# Mutating a minibinder against a DUF3764 domain-containing protein

The chemical problem at this site is to cover a patch of aromatic and aliphatic side chains while accommodating the charged residues and polar backbone groups beside it. The site lies on a DUF3764 domain-containing protein from a Gammaproteobacteria bacterium, and the binder is a helical protein of 88 residues. All structures and outcomes here come from a structure prediction model, and none has been tested by experiment.

Target sequence: MTKVIVRVEVEDVEHWKRGFVTHAELFLKQAVTLVYWGVGEENKLAACFETTDIDAFMEVMASPDTAEAMADDGIIEESVEVYVADTIFDPNS

Starting binder sequence: SEEEEEEREEIMEEAIEIAEEAAEEGELEKLKKMLAALVEYYDPEEAEKIYSMDITPDEAVNLLRIFMNIFSKEELKKLLEKFKKIAQ

In silico complex, binder last:
């Protein structure tokens, strides 16, 4: 299982939430099993995705369907940062 | 606060347990109603598309887990009551 950190800036957080629940098929194609979201200052969001298929995750992330979904959600394209975490340190484990 | 997040997680897990029981029984129509109730909160037209999705019971539970993570404690309380009614 691989963790992927995604940071984005959005035009409006409530609008983004409305789009988030409309992407079921993308999440299934990405083999996503869990998402945690955090909202920071100035409409900045960070997520930790868990996926069982990192190759599928990255392929779908780069797809035109995902680009369209991000635009529909009000994600600012140039703000998108994606970090694949090969090793996770959990100080509580 | 840590206490509020713990309460939120407890509510979320209770809702997921209801969905998991429905999945064990193969009750896909109930699971789609639960998914639609969640999606309908934000997008009623998209909620209608849930009923035509080609998904398994396990996939439906997985999607419920994913989507619930953006809901507040208060929103999850409302969803939990809907899940209980659907499960009856």
């Amino acid at each position: 299982m691989t963790k992927v950190i995604v940071r984005v800036e959005v035009e409006d957080v409530e609008h983004w939430k409305r789009g988030f629940v409309t992407h079921a098929e993308l999440f299934l194609k990405q083999a996503v099993t869990l998402v945690y979201w955090g909202v920071g200052e100035e409409n900045k969001l960070a997520a930790c995705f868990e996926t069982t298929d990192i190759d599928a995750f990255m392929e779908v992330m780069a797809s035109p369907d995902t680009a369209e979904a991000m635009a529909d959600d009000g994600i600012i394209e140039e703000s998108v940062e994606v970090y694949v975490a090969d090793t996770i340190f959990d100080p509580n484990s | 606060s840590e206490e509020e997040e713990e309460e939120r997680e407890e509510i979320m897990e209770e809702a997921i347990e209801i969905a998991e029981e429905a999945a064990e029984e193969g009750e896909l129509e109930k699971l789609k109603k639960m998914l639609a109730a969640l999606v309908e909160y934000y997008d009623p037209e998209e909620a209608e598309k849930i009923y035509s999705m080609d998904i398994t019971p396990d996939e439906a539970v997985n999607l419920l887990r994913i989507f619930m993570n953006i809901f507040s404690k208060e929103e999850l309380k409302k969803l939990l009551e809907k899940f209980k009614k659907i499960a009856q």

The site spans a helical region of the target, from W16 to L28, and continues through loop residue V32 into a strand running from T33 to W37. Binder helix 4 lies across both parts, while helices 2 and 3 and nearby loops meet the helical region. Each design is compared with the reference, the best design so far, which is initially the starting binder. All mutations are in the binder.

## Design 1: Y42→K, M53→L and I66→V

Together, Y42→K, M53→L and I66→V come out about level with the reference in the prediction and are not retained. In helix 2, lysine keeps the tyrosine's contacts with target R18 and V21 but loses K17. The loop residue at position 53 shifts from target A24 to E25. In helix 4, the shorter valine still meets target F20, F27 and V35 but no longer reaches V32. Binder I70 and F71 gain contact with target V21 as binder D43 leaves target T22, so gains and losses may offset each other.

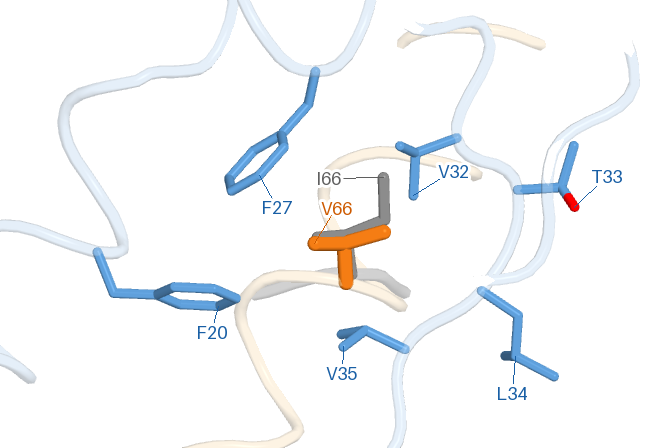
I66→V beside target F20, F27, V32 and V35, with the old side chain in gray, the new one in orange and target residues in blue. Only one of the repeated predictions is pictured each time, with dashes for its possible hydrogen bonds; the description keeps to bonds found in a majority of the models.

## Design 2: E46→L

E46→L, in helix 3, is expected to hurt and is set aside. The glutamate rests against target T22, whereas the leucine variant cannot be placed reliably on the target, leaving no new contacts to interpret. One possibility is that this position, next to a small polar residue, suits a hydrophilic side chain.

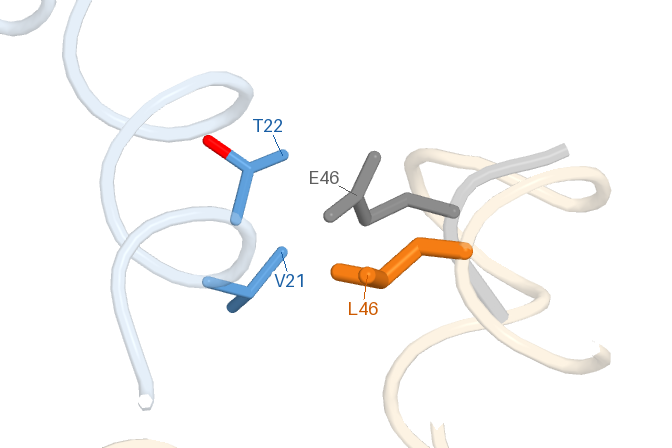
E46→L with target V21 and T22.

## Design 3: V39→I

The calculation is essentially indifferent to V39→I in helix 2, so valine stays. Both side chains lie against target V21. Isoleucine preserves the branched, nonpolar character of valine, and its extra carbon finds no new partner.

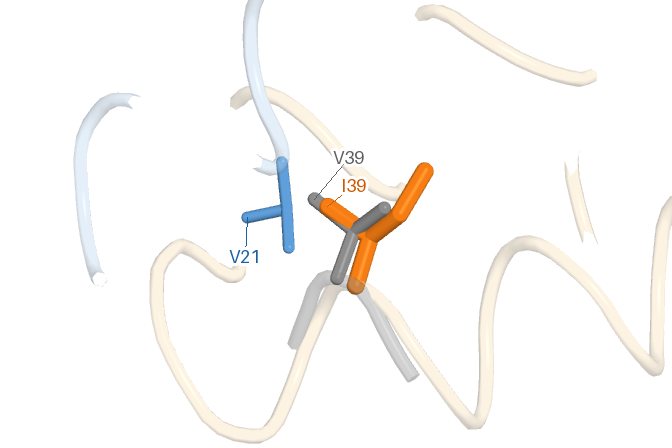
V39→I next to target V21.

## Design 4: V39→Y

For V39→Y the predicted effect is negative, and the reference stands. Tyrosine keeps the contact with target V21, forms a hydrogen bond to its backbone and reaches T22. A salt bridge also appears between binder E75 and target K17. These added contacts do not explain the result, although the tolerance of isoleucine suggests that a large ring may fit less comfortably here than a compact aliphatic group.

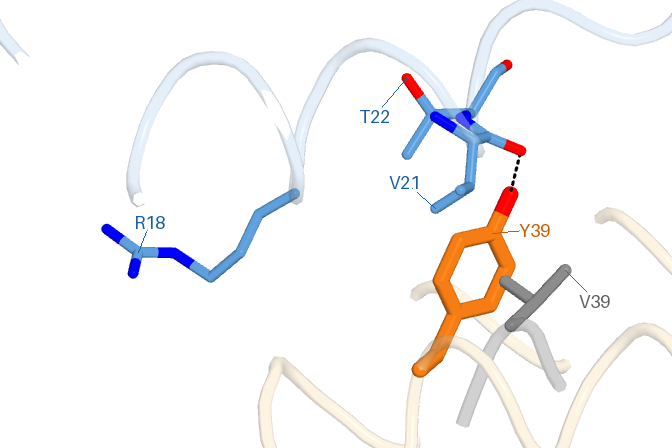
V39→Y with target R18, V21 and T22.

## Design 5: V39→I, Y42→N and F67→V

A binder carrying V39→I, Y42→N and F67→V is far less likely to bind, by the model, and is discarded. In the reference, binder V39 touches target V21, binder Y42 spans target K17, R18 and V21, and binder F67 in helix 4 covers target F20, V21, A24 and F27. The variant has no dependable bound arrangement. Since V39→I alone is neutral, suspicion falls on replacing the aromatic rings with smaller groups, but those mutations cannot be separated here.

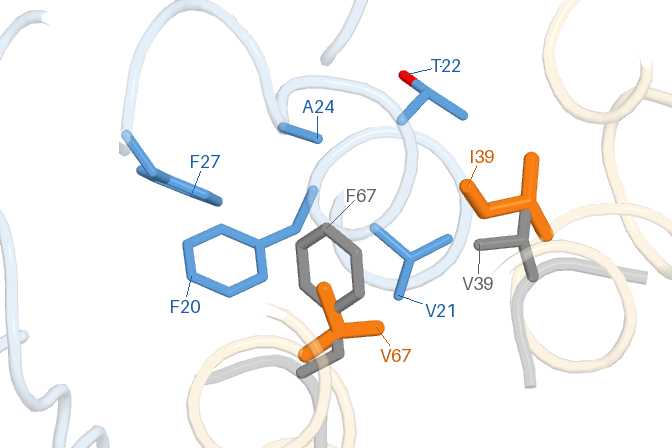
F67→V and V39→I among target F20, V21, T22, A24 and F27.

## Design 6: L63→Q

L63→Q, in helix 4, is disfavored by the calculation, and leucine is kept. Glutamine touches the same target residues, A24 and L28, and binder I55 additionally meets target L28. Neither target side chain can form a hydrogen bond with an amide, so the likely cost is placing a polar group against a hydrocarbon surface.

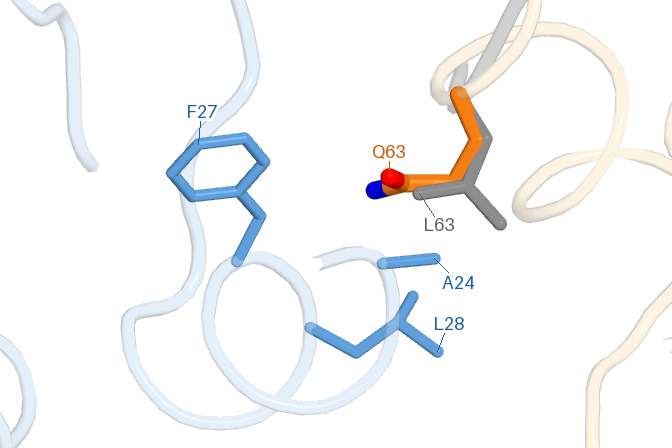
L63→Q beside target A24, F27 and L28.

## Design 7: Y42→Q, I66→L and F67→L

Combining Y42→Q, I66→L and F67→L has no clear predicted effect, and the reference is unchanged. Glutamine retains target R18 and V21 but loses K17. Binder L66 exchanges target F20 for L34, while binder L67 keeps target F20, V21 and F27 and gives up A24. Elsewhere, binder I70 and F71 gain target V21, while binder V39, D43 and L63 lose target V21, T22 and L28, respectively. In this combination at least, a sizeable aliphatic side chain can stand in for the ring at position 67.

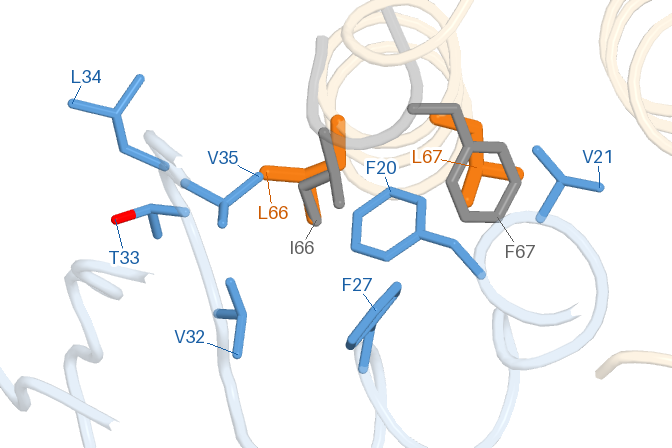
I66→L and F67→L with target F20, V21, F27, V32, L34 and V35.

## Design 8: E46→D

E46→D is expected neither to help nor to hurt, and is not adopted. Aspartate is one methylene shorter but keeps both the negative charge and the contact with target T22. Taken with the leucine variant, this suggests that charge or polarity matters more than exact length at position 46.

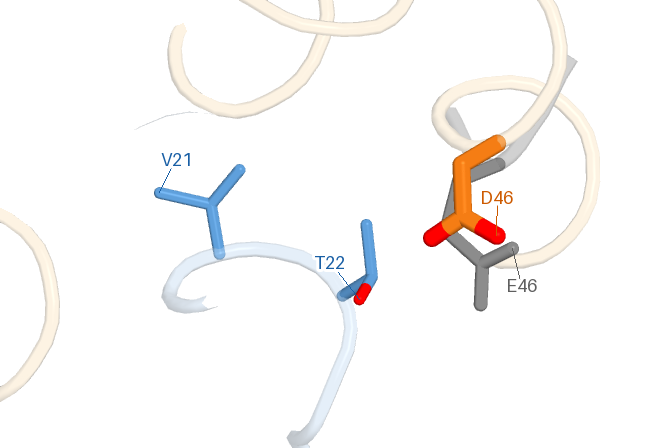
E46→D near target V21 and T22.

## Design 9: F67→N

With F67→N the binder comes out behind in the prediction, so phenylalanine remains. Where the ring covers target F20, V21, A24 and F27, asparagine reaches only V21. A new contact between binder R65 and target L34 appears insufficient to compensate. The small, polar amide probably leaves the hydrophobic patch poorly covered.

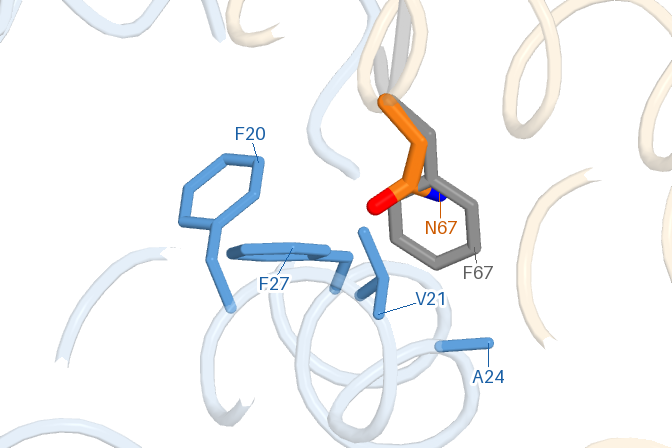
F67→N with target F20, V21, A24 and F27.

## Design 10: F67→H

The calculation disfavors F67→H, which is dropped. The model finds no reliable placement for this variant, so it is unclear which of the phenylalanine's contacts survive. Histidine is aromatic but smaller and much more polar, which suggests that a ring alone is not enough against this nonpolar surface.

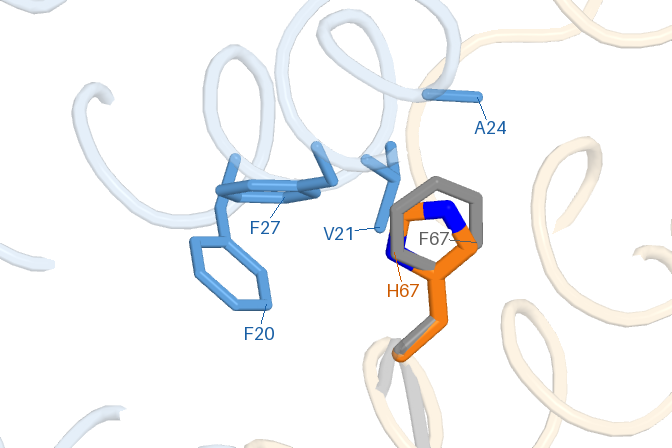
F67→H alongside target F20, V21, A24 and F27.

## Design 11: Y42→L, N69→S and I70→V

The design with Y42→L, N69→S and I70→V comes out ahead in the prediction and becomes the reference. Leucine preserves the tyrosine's contacts with target K17, R18 and V21, plausibly using the hydrocarbon stems of the basic side chains. In helix 4, serine rests against target V35 in place of the asparagine's hydrogen bond to that residue's backbone. Valine loses the isoleucine's contact with target W37, keeps W16, K17 and F20, and adds a backbone hydrogen bond to K17.

Beyond the mutated positions, binder R65 meets target L34, binder E75 forms a salt bridge with target K17, and binder D43 loses target T22. The smaller side chains may let the binder settle differently, but no single mutation can be credited.

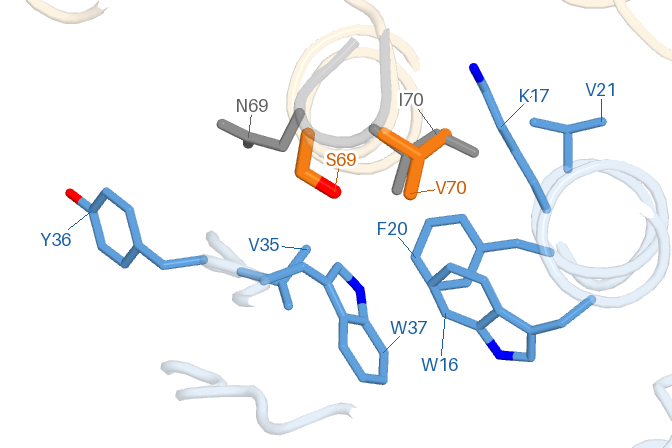
I70→V and N69→S with target W16, K17, F20, V35 and W37.

## Design 12: M53→D, N62→I and F67→Y

The predicted effect of M53→D, N62→I and F67→Y is strongly negative, and none is carried forward. Aspartate loses the methionine's contact with target A24 and finds no stable replacement. In helix 4, isoleucine touches target T33, but its side chain cannot make the asparagine's hydrogen bond to the backbone of target V32. Tyrosine lies against target V21, A24 and F27 and forms hydrogen bonds to the backbone of V21 and A24. Lost loop packing, the missing bond to V32 and a hydroxyl in a nonpolar region could each contribute.

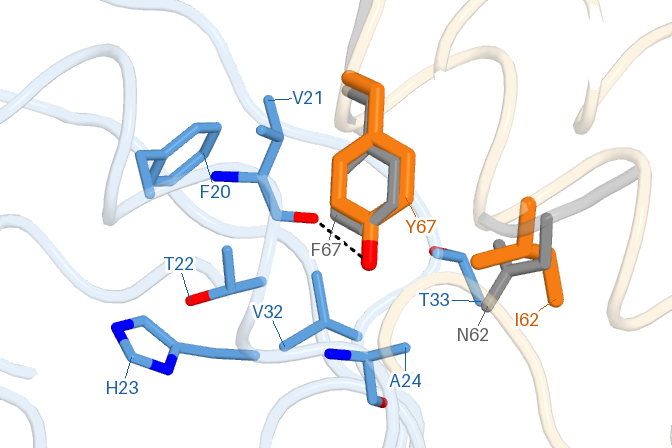
F67→Y and N62→I with target F20, V21, A24, V32 and T33.

## Design 13: V70→R

V70→R is expected to hurt badly, so valine is retained. Arginine still touches target K17 and F20 but loses W16 and the backbone hydrogen bond to K17. Target K17 also loses its contact with binder L42 and its salt bridge with binder E75. A long, positively charged side chain is probably a poor match for a spot lined by aromatic rings and a lysine.

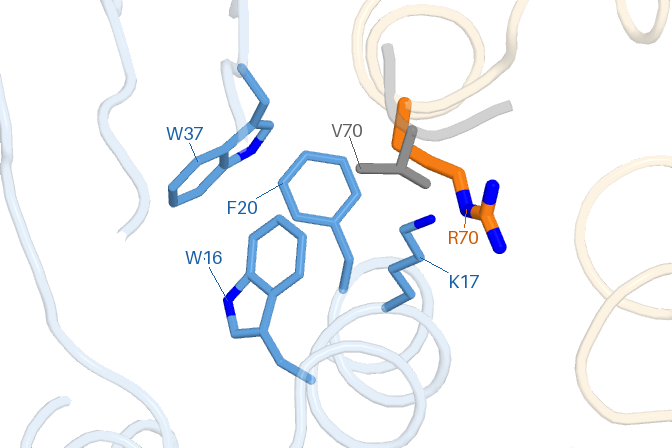
V70→R beside target W16, K17, F20 and W37.

## Design 14: M53→L

On its own, M53→L is favored by the calculation and joins the reference. Methionine touches only target A24, whereas leucine reaches both A24 and E25. Its branched, less flexible side chain may seat the loop better against the target helix. The same mutation is part of the neutral design 1, where it meets only E25, so its benefit may depend on the surrounding sequence or be masked by other mutations.

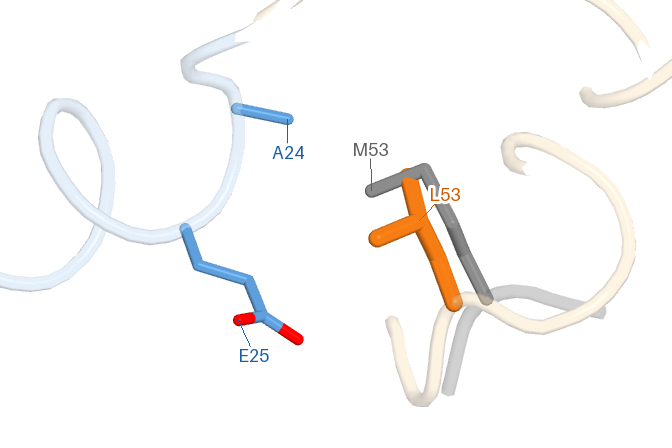
M53→L with target A24 and E25.

## Design 15: D43→E

D43→E makes the design more likely to bind, by the model, and is carried into the reference. The aspartate in this loop has no persistent target contact at this stage. Glutamate forms a salt bridge with target R18 and touches T22, while binder F71 gains contact with target V21. Because the charge is unchanged, the benefit probably comes from the reach of the extra methylene.

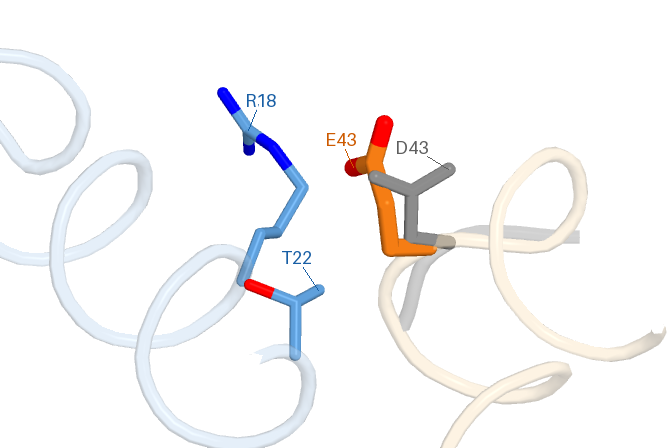
D43→E next to target R18 and T22.

## Design 16: E59→Y, L63→I and E75→Q

With E59→Y, L63→I and E75→Q, the design comes out far behind in the prediction and is set aside. In the reference, binder E59 and L63 in helix 4 both meet target L28, L63 also meets target A24, and binder E75 in helix 5 pairs with target K17. The variant yields no trustworthy bound structure. Glutamine cannot sustain the salt bridge, and the other mutations alter the shape presented to target L28, but their separate effects are unknown.

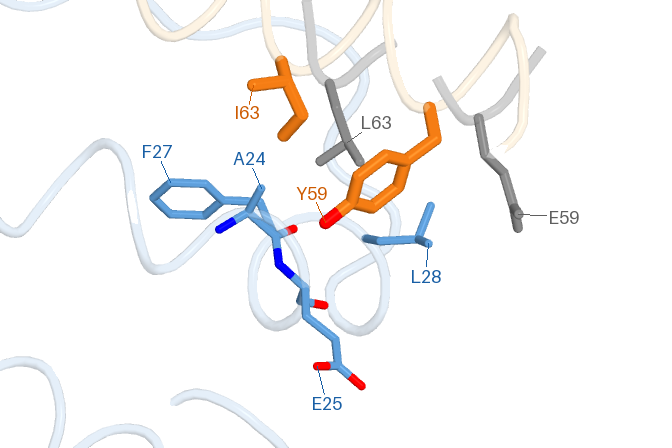
E59→Y and L63→I with target A24, E25, F27 and L28.

## The final design

The best design overall is design 15, which carries Y42→L, D43→E, M53→L, N69→S and I70→V. It comes out far ahead of the starting binder in the prediction, and its interface is modelled with confidence.

Final binder sequence: SEEEEEEREEIMEEAIEIAEEAAEEGELEKLKKMLAALVEYLEPEEAEKIYSLDITPDEAVNLLRIFMSVFSKEELKKLLEKFKKIAQ

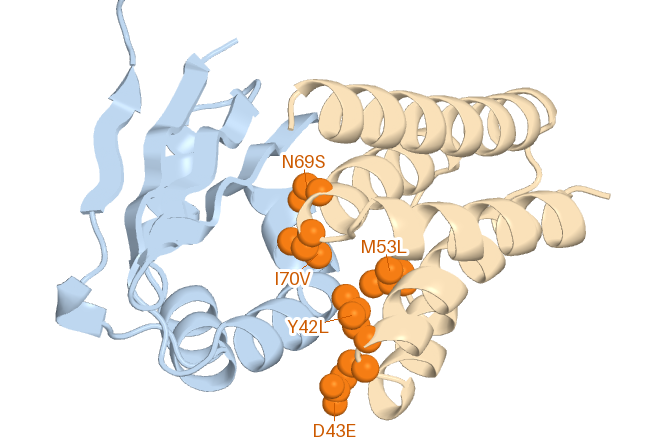
The whole final complex, with the target in pale blue, the binder in pale orange and side chains that differ from the start as orange spheres.

## What this target wants from a binder

The predictions favor a hydrophobic face on binder helix 4. In the final complex, binder L63 covers target A24 and L28; binder I66 covers target F20, F27, V32 and V35; binder F67 covers target V21, A24 and F27; and binder V70 covers target W16, K17 and F20. Position 67 appears to need a large nonpolar side chain, and position 70 suits a compact aliphatic one. Position 66 accepts valine or leucine in the combinations examined. Alongside this face, binder N62 forms a hydrogen bond to the backbone of target V32, and binder R65 and S69 touch the target strand.

Around this core, the predictions favor aliphatic residues at binder positions 39, 42 and 53, with leucine preferred to methionine at 53. They also favor an acidic rim, with glutamate at 43 to reach target R18 and either acid at 46 beside target T22. Binder E75 pairs with target K17, although its contribution is never isolated.

The calculation argues against polar replacements at positions 63 and 67, arginine at 70, tyrosine at 39 and leucine at 46. Added hydrogen bonds do not by themselves signal a better design, since both designs in which a new tyrosine bonds to the target backbone fall behind. The predicted gains come from adjusting side-chain size and reach while keeping the core nonpolar and the rim complementary in charge.